The target was an IPExxxVDY family protein from a Crocinitomicaceae bacterium.

Target sequence: MKKDIHIPKVTNVAIAIVNEKEDWFAYLINNNNFSLENTLISSKGYGVIDSKPKKTTFFSHYLGTIDSMSYRKVELLNKDVFGLTNEFLLTFYVRDVIHDKKYIFLPESIISENSTKLPLMKRKGIMIK

Starting antibody Fv, with heavy and light chains each numbered sequentially: VH: EVQLVESGGGLIQPGGSLRLSCAASGFTFSLAVMSWVRQAPGKGLEWVSVIFPNGFTDYADSVKGRFTISRDNSKNTLYLQMSSLRAEDTAVYYCARPRRSALAYWGQGTMVTVSS VL: DIQMTQSPFTLSASVGDRVTITCRASQSIYKNLNWYQQKPGKAPKLLIYAASKLESGVPSRFSGSESGTDFTLTISSLQPEDFATYYCQQSASLPFTFGQGTKVEIK

Predicted structure:
Amino acid sequence: MKKDIHIPKVTNVAIAIVNEKEDWFAYLINNNNFSLENTLISSKGYGVIDSKPKKTTFFSHYLGTIDSMSYRKVELLNKDVFGLTNEFLLTFYVRDVIHDKKYIFLPESIISENSTKLPLMKRKGIMIK
Amino acid sequence: EVQLVESGGGLIQPGGSLRLSCAASGFTFSLAVMSWVRQAPGKGLEWVSVIFPNGFTDYADSVKGRFTISRDNSKNTLYLQMSSLRAEDTAVYYCARPRRSALAYWGQGTMVTVSS
Amino acid sequence: DIQMTQSPFTLSASVGDRVTITCRASQSIYKNLNWYQQKPGKAPKLLIYAASKLESGVPSRFSGSESGTDFTLTISSLQPEDFATYYCQQSASLPFTFGQGTKVEIK
């Protein structure tokens, strides 16, 4: 049998969209008792507006080491992207083992009704874990 | 067990091109983050470029647009394609691999000399 | 870009001395600070990662600490094999940046 590379399941690592005054920010939350190493998060928006495909610029953020039980501000989200699908692709290492996870915020899902209390932050936001 | 061996250095004139290779063994190369770091004679260390398994790359401003990092996972080899070389690119070039975000593994380096 | 200001550039010391090398980041890098040792003609060797954590196989006389954006490498009792150049490096954001180095010389 041909064998694929096994990539472990990611748990207790969340992406949250948080309102701060007039701006919205993406945060990465590490609710584990271990560090995330060589952390890379990429984002893109896509969808259909006026019957035409729309895409945003693909951005990548190197975050380095995210300590156990900590969080990190990632990027500003322009309100113009809230009508699109917003995808975040996360890669990090734990003891040299690669981990990947995709986080998808559906069109119009970034609304106050979807806010929840965030782990480790004394804040509310729209979270995918 | 981890081994990184650079090759492809040499003497080249300004404006020339050169490709460096780094042969890797002792780890799953296709899943590793890899970097190039250089050191001019008698000077300090300068990070040059990084490549992630997903294809993300980045470069120091001093080489952006002139250097291209790439990898061939079937050959366990990292590459640095250098173009439009300048005298200030003269350095020993190291292939490096991180552990815990720090560069834990280094090759012995290959010397690039850019001189008229 | 994050500037790493390392001091001193050169340090003369005797075997047995306590040696302290400092590195300052131009902005917060959390604990993403690494220390390397380099001897002439050799590749750098990782000593300290995550500001204060000792790499496997590195003698316990090496230690790292941080306060805000100031980072310190300490050699508690200098040995003959410790005469080398030392570099700090931030891995918090790209581009990665190194301090300019500290050469530790025999007095």

All structures and effects on binding came from a structure prediction model, so they are plausible estimates and not measurements.

## Variant 1: heavy 101

The first substitution was S to L at heavy position 101, where serine hydrogen-bonded to target E37, T65 and the N38 backbone. Predicted affinity decreased sharply. No reliable pose emerged, but leucine was probably too bulky for this polar site. The starting sequence remained the working design.

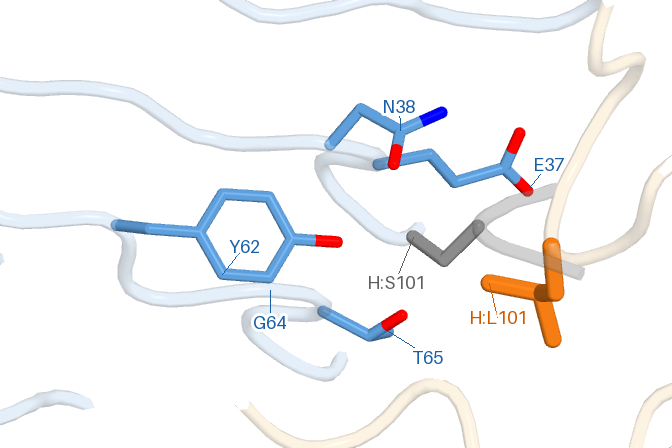
S (gray) to L (orange) at heavy position 101, with target E37, N38, Y62, G64 and T65 in blue. Dashes in these pictures mark polar contacts in a single prediction; the discussion ignores those that don't recur across predictions.

## Variant 2: heavy 52

F to T at heavy position 52 replaced a ring resting against target L40 and Y62. The calculation strongly disfavored it and could not place the antibody with confidence. Threonine likely offered too little surface to cover this hydrophobic patch.

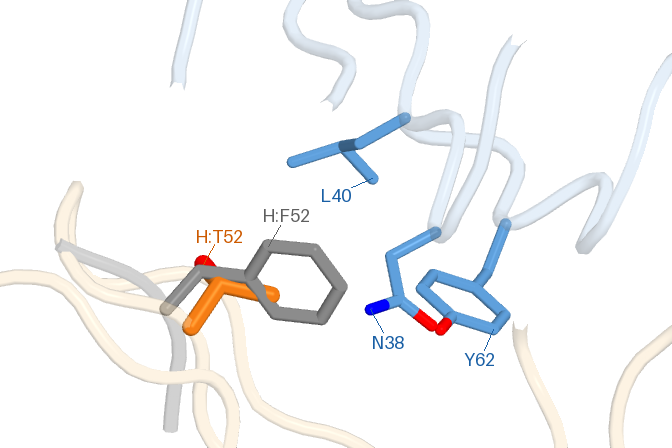
F to T at heavy position 52, with target N38, L40 and Y62.

## Variant 3: light 30

Y to L at light position 30 changed a residue lying against target R72. Predicted affinity was essentially unchanged, and tyrosine was kept. Leucine only grazed R72, and light N32 lost its hydrogen bond to the target T65 backbone, suggesting that neither contact was critical here.

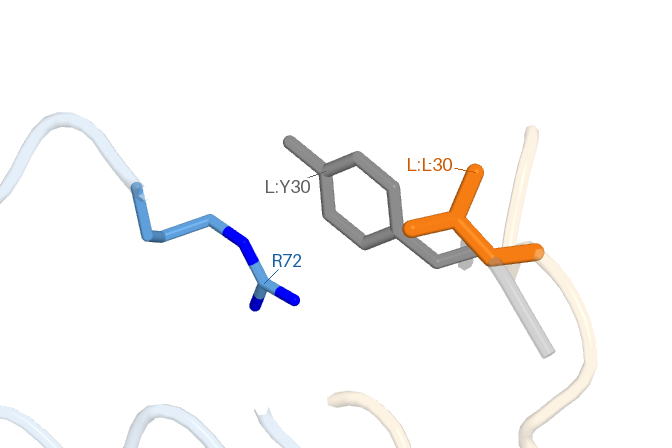
Y to L at light position 30, beside target R72.

## Variant 4: light 96

F to W at light position 96 enlarged a ring in contact with target Y62. The variant far outperformed the start in silico and became the working design. Tryptophan still met Y62, and heavy R97 gained a salt bridge to target D96. The broader ring may have filled the space better and seated the antibody so that those charges could pair.

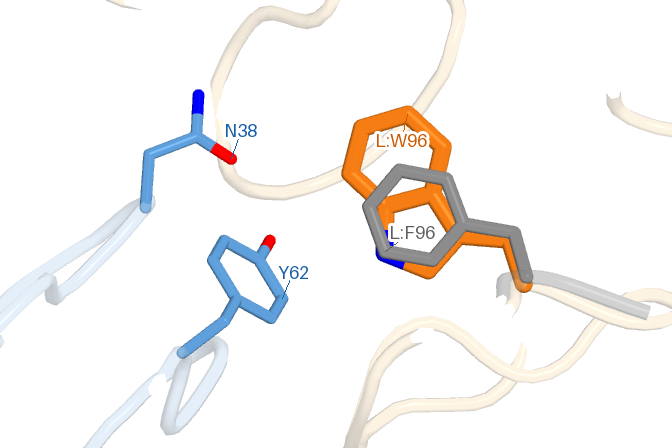
F to W at light position 96, with target N38 and Y62.

## Variant 5: heavy 100

R to G at heavy position 100 removed a side chain that leaned on target E37. A large decrease in predicted affinity followed. Glycine's backbone hydrogen-bonded to target N38 and the R95 backbone, and the light chain gained bonds to target Y62 and T65, while heavy S101 lost its bond to N38. The additions apparently could not offset a looser loop and the loss of a positive charge beside E37.

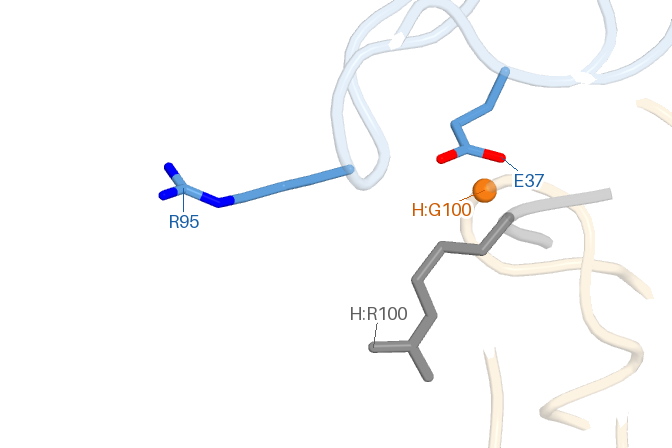
R to G at heavy position 100, with target E37 and R95.

## Variant 6: heavy 101

Next came S to Q at heavy position 101. In the working design, serine touched target G64 and hydrogen-bonded to T65 and the N38 backbone. The variant underperformed badly in silico. Glutamine kept those contacts and added bonds to target N38 and Y62, but heavy R100 came away from target E37 and light Y30 from target R72. As with leucine, size was the likely problem, with the longer side chain displacing its neighbors.

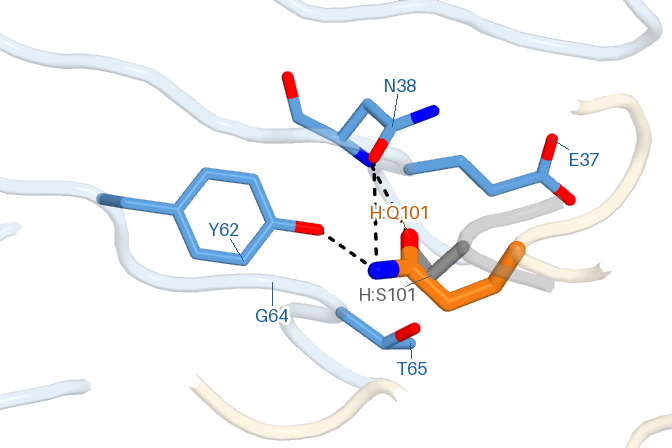
S to Q at heavy position 101, with target E37, N38, Y62, G64 and T65.

## Variant 7: heavy 33

V to I at heavy position 33 lengthened a side chain touching target Y93. The calculation showed no clear preference, so valine stayed. Isoleucine reached target N38 as well as Y93, and the light chain gained hydrogen bonds to target Y62 and T65, while heavy S101 lost its bond to N38. The gains and losses may have cancelled.

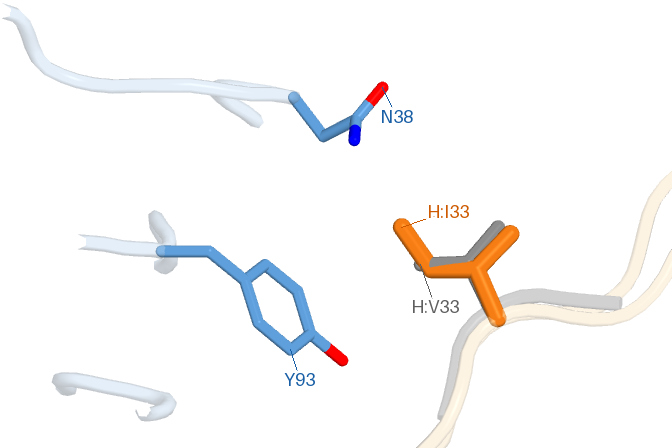
V to I at heavy position 33, with target N38 and Y93.

## Variant 8: heavy 31

The substitution was L to F at heavy position 31, where leucine sat against target I98 and its backbone hydrogen-bonded to target Y93. Predicted affinity decreased. Phenylalanine preserved both interactions and also reached target I5, so the contacts did not explain the decline.

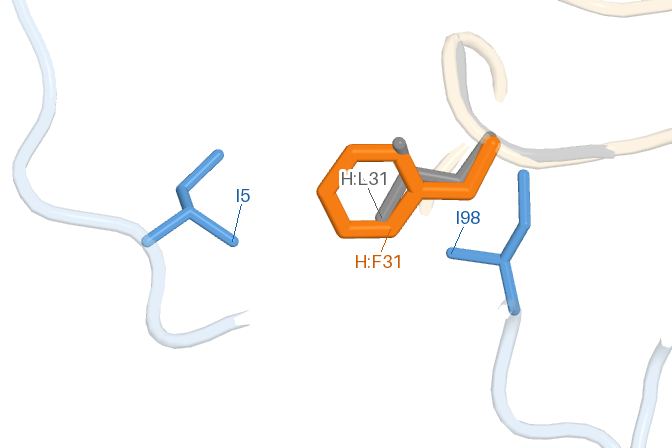
L to F at heavy position 31, with target I5 and I98.

## Variant 9: heavy 98

P to R at heavy position 98 altered a residue whose backbone hydrogen-bonded to target N38. This was heavily disfavored by the calculation, and the binding pose became uncertain. Proline may have held the third heavy-chain binding loop in a shape that a long, flexible arginine could not maintain.

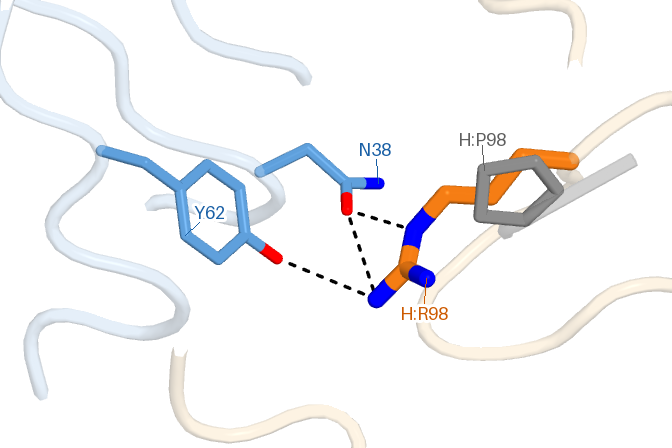
P to R at heavy position 98, with target N38 and Y62.

## Variant 10: heavy 31

L to A at heavy position 31 shortened the side chain that met target I98. Predicted affinity fell steeply. The backbone bond to target Y93 survived and light S91 gained one to target Y62, but the I98 contact disappeared. Alanine was presumably too short to reach that hydrophobic surface.

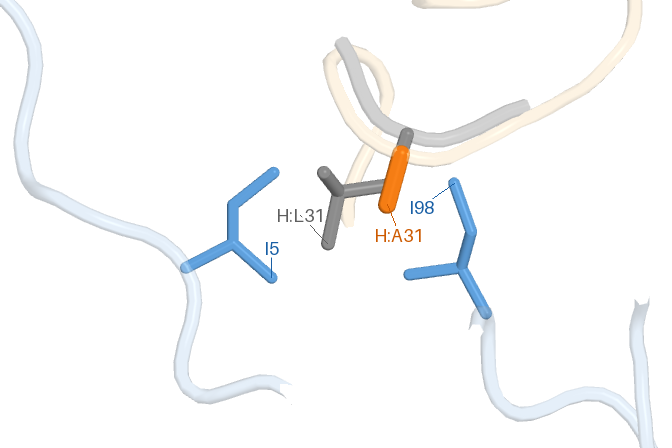
L to A at heavy position 31, with target I5 and I98.

## Variant 11: heavy 53

P to I at heavy position 53 changed another residue in contact with target I98. It underperformed the working design in silico. Isoleucine still touched I98, so the cost may have come from losing proline's constraint on the loop.

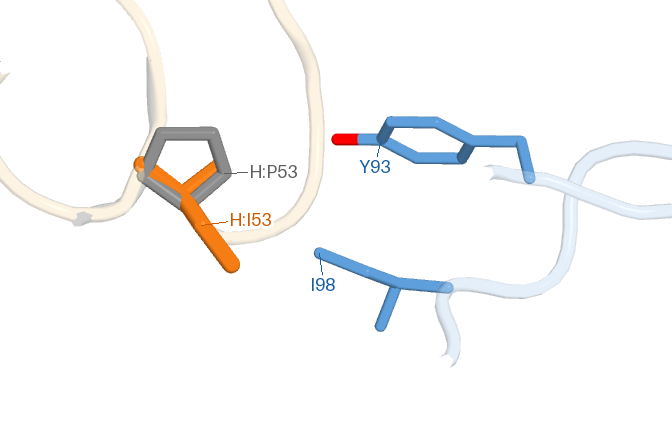
P to I at heavy position 53, with target Y93 and I98.

## Variant 12: heavy 31

L to Q at heavy position 31 put an amide where leucine had met target I98. The calculation disfavored it by a wide margin. Glutamine retained that contact and the backbone bond to target Y93, and light S91 again bonded to target Y62. A polar group was probably a poorer partner for the hydrocarbon side chain of I98.

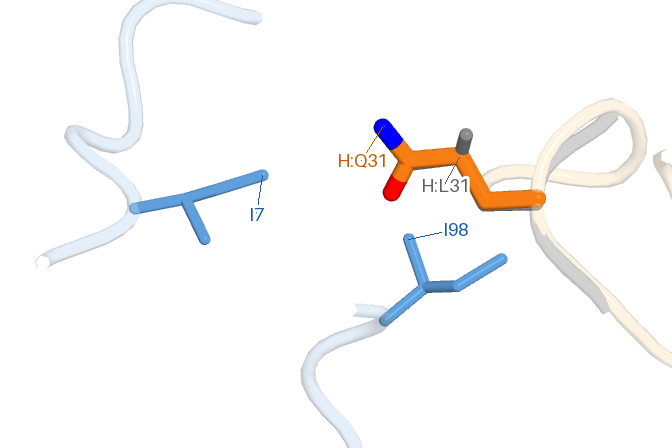
L to Q at heavy position 31, with target I7 and I98.

## Variant 13: heavy 97

R to G at heavy position 97 replaced the arginine paired with target D96. Predicted affinity decreased greatly. Glycine made no stable contact, and heavy R99 also parted from D96, although the heavy R100 backbone gained a bond to it and other hydrogen bonds shifted. Arginine likely supplied both charge pairing and support for the loop.

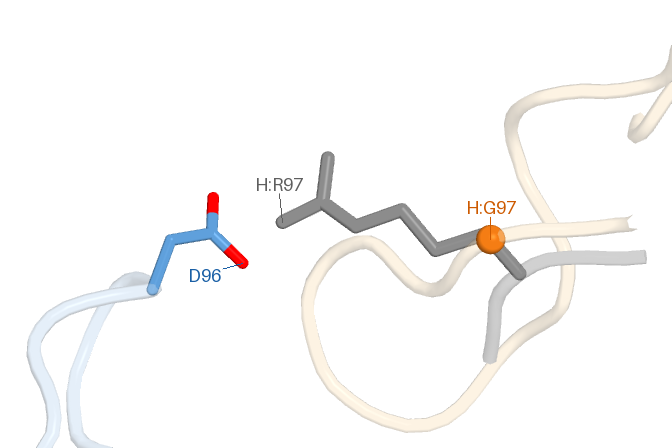
R to G at heavy position 97, beside target D96.

## Variant 14: heavy 31

L to D at heavy position 31 introduced a negative charge at the contact with target I98. The variant underperformed in silico. Its contacts matched those of the glutamine variant, and the loss of hydrophobic character was again a plausible cause. They did not explain why aspartate cost less than glutamine.

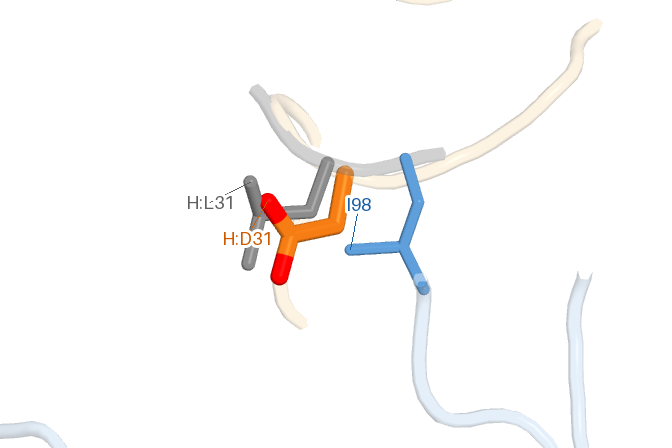
L to D at heavy position 31, beside target I98.

## Variant 15: light 92

A to L at light position 92 enlarged a residue that only brushed target Y62, L63 and G64. The calculation disfavored the change. A hydrogen bond formed between the leucine backbone and that of G64, which left the result unexplained, though the extra bulk may have fitted poorly.

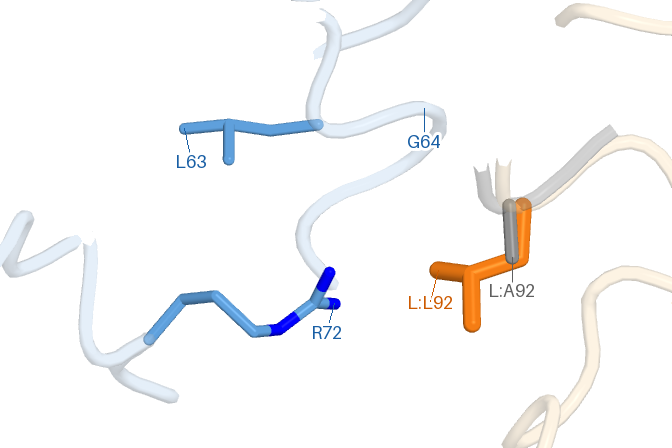
A to L at light position 92, with target L63, G64 and R72.

## Variant 16: heavy 52

F to I at heavy position 52 exchanged the ring against target L40 and Y62 for a branched hydrocarbon. Predicted affinity dropped far below that of the working design, and no dependable pose was found. Together with the threonine result, this suggested that the patch needed the reach and flat face of a ring, beyond hydrophobicity alone.

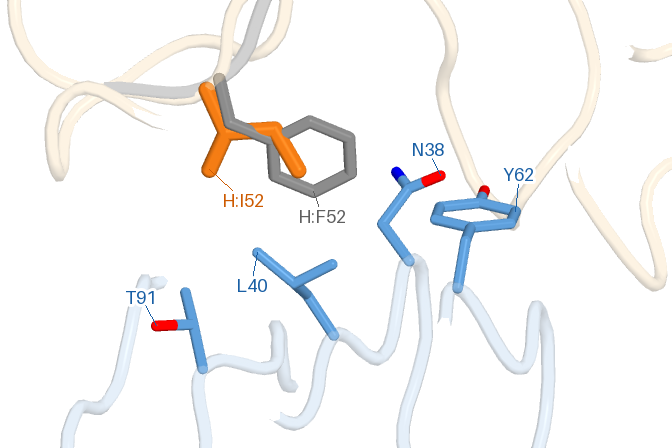
F to I at heavy position 52, with target N38, L40, Y62 and T91.

## Variant 17: light 32

N to D at light position 32 changed a residue that touched target T65 and hydrogen-bonded to its backbone. Predicted affinity increased, and the substitution joined the working design. Aspartate kept both contacts and added a bond to the T65 side chain. Light S91 gained a backbone bond to target Y62, while heavy S101 lost its bond to target N38. The carboxylate probably suited T65 because it could accept hydrogen bonds from both backbone and hydroxyl without adding bulk.

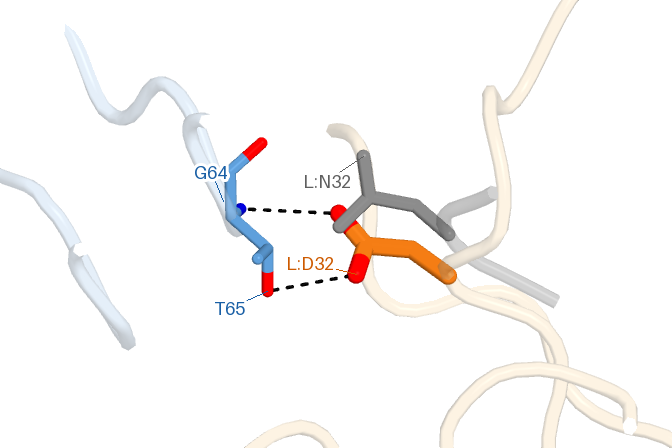
N to D at light position 32, with target G64 and T65.

## Resulting design

The best design carried two light-chain substitutions, F to W at position 96 and N to D at position 32. It far outperformed the start in silico, and its interface was predicted with confidence.

Final sequence: VH: EVQLVESGGGLIQPGGSLRLSCAASGFTFSLAVMSWVRQAPGKGLEWVSVIFPNGFTDYADSVKGRFTISRDNSKNTLYLQMSSLRAEDTAVYYCARPRRSALAYWGQGTMVTVSS VL: DIQMTQSPFTLSASVGDRVTITCRASQSIYKDLNWYQQKPGKAPKLLIYAASKLESGVPSRFSGSESGTDFTLTISSLQPEDFATYYCQQSASLPWTFGQGTKVEIK

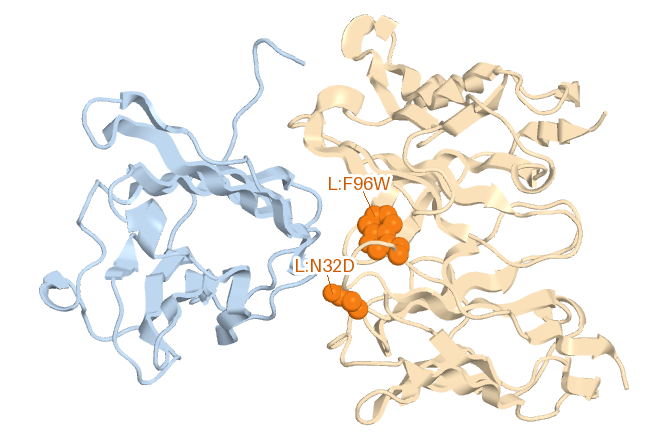
The whole final complex, with the target in pale blue, the antibody in pale orange and the substituted side chains as orange spheres.

## What the predictions favored

Around target Y62 and L40, the predictions favored large aromatic side chains: tryptophan at light 96 and phenylalanine at heavy 52. Heavy F56 and light L94 also lined this surface but were not varied. At target I98, they preferred leucine at heavy 31 over smaller, aromatic or polar replacements, along with proline at heavy 53.

At the target's polar loops, they favored arginine at heavy 97 and 100, facing target D96 and E37, and a compact hydrogen-bond acceptor, aspartate, at light 32 beside target T65. Heavy 101 did best as a small serine, although it was not among the final design's main contacts. Light 30 tolerated leucine and heavy 33 tolerated isoleucine, without predicted gain.

The calculations argued against adding bulk at heavy 101 or light 92, replacing heavy P53 or P98, removing the heavy F52 ring, or reducing heavy R97 or R100 to glycine. Extra hydrogen bonds alone were a poor guide, since several variants gained them while losing predicted affinity.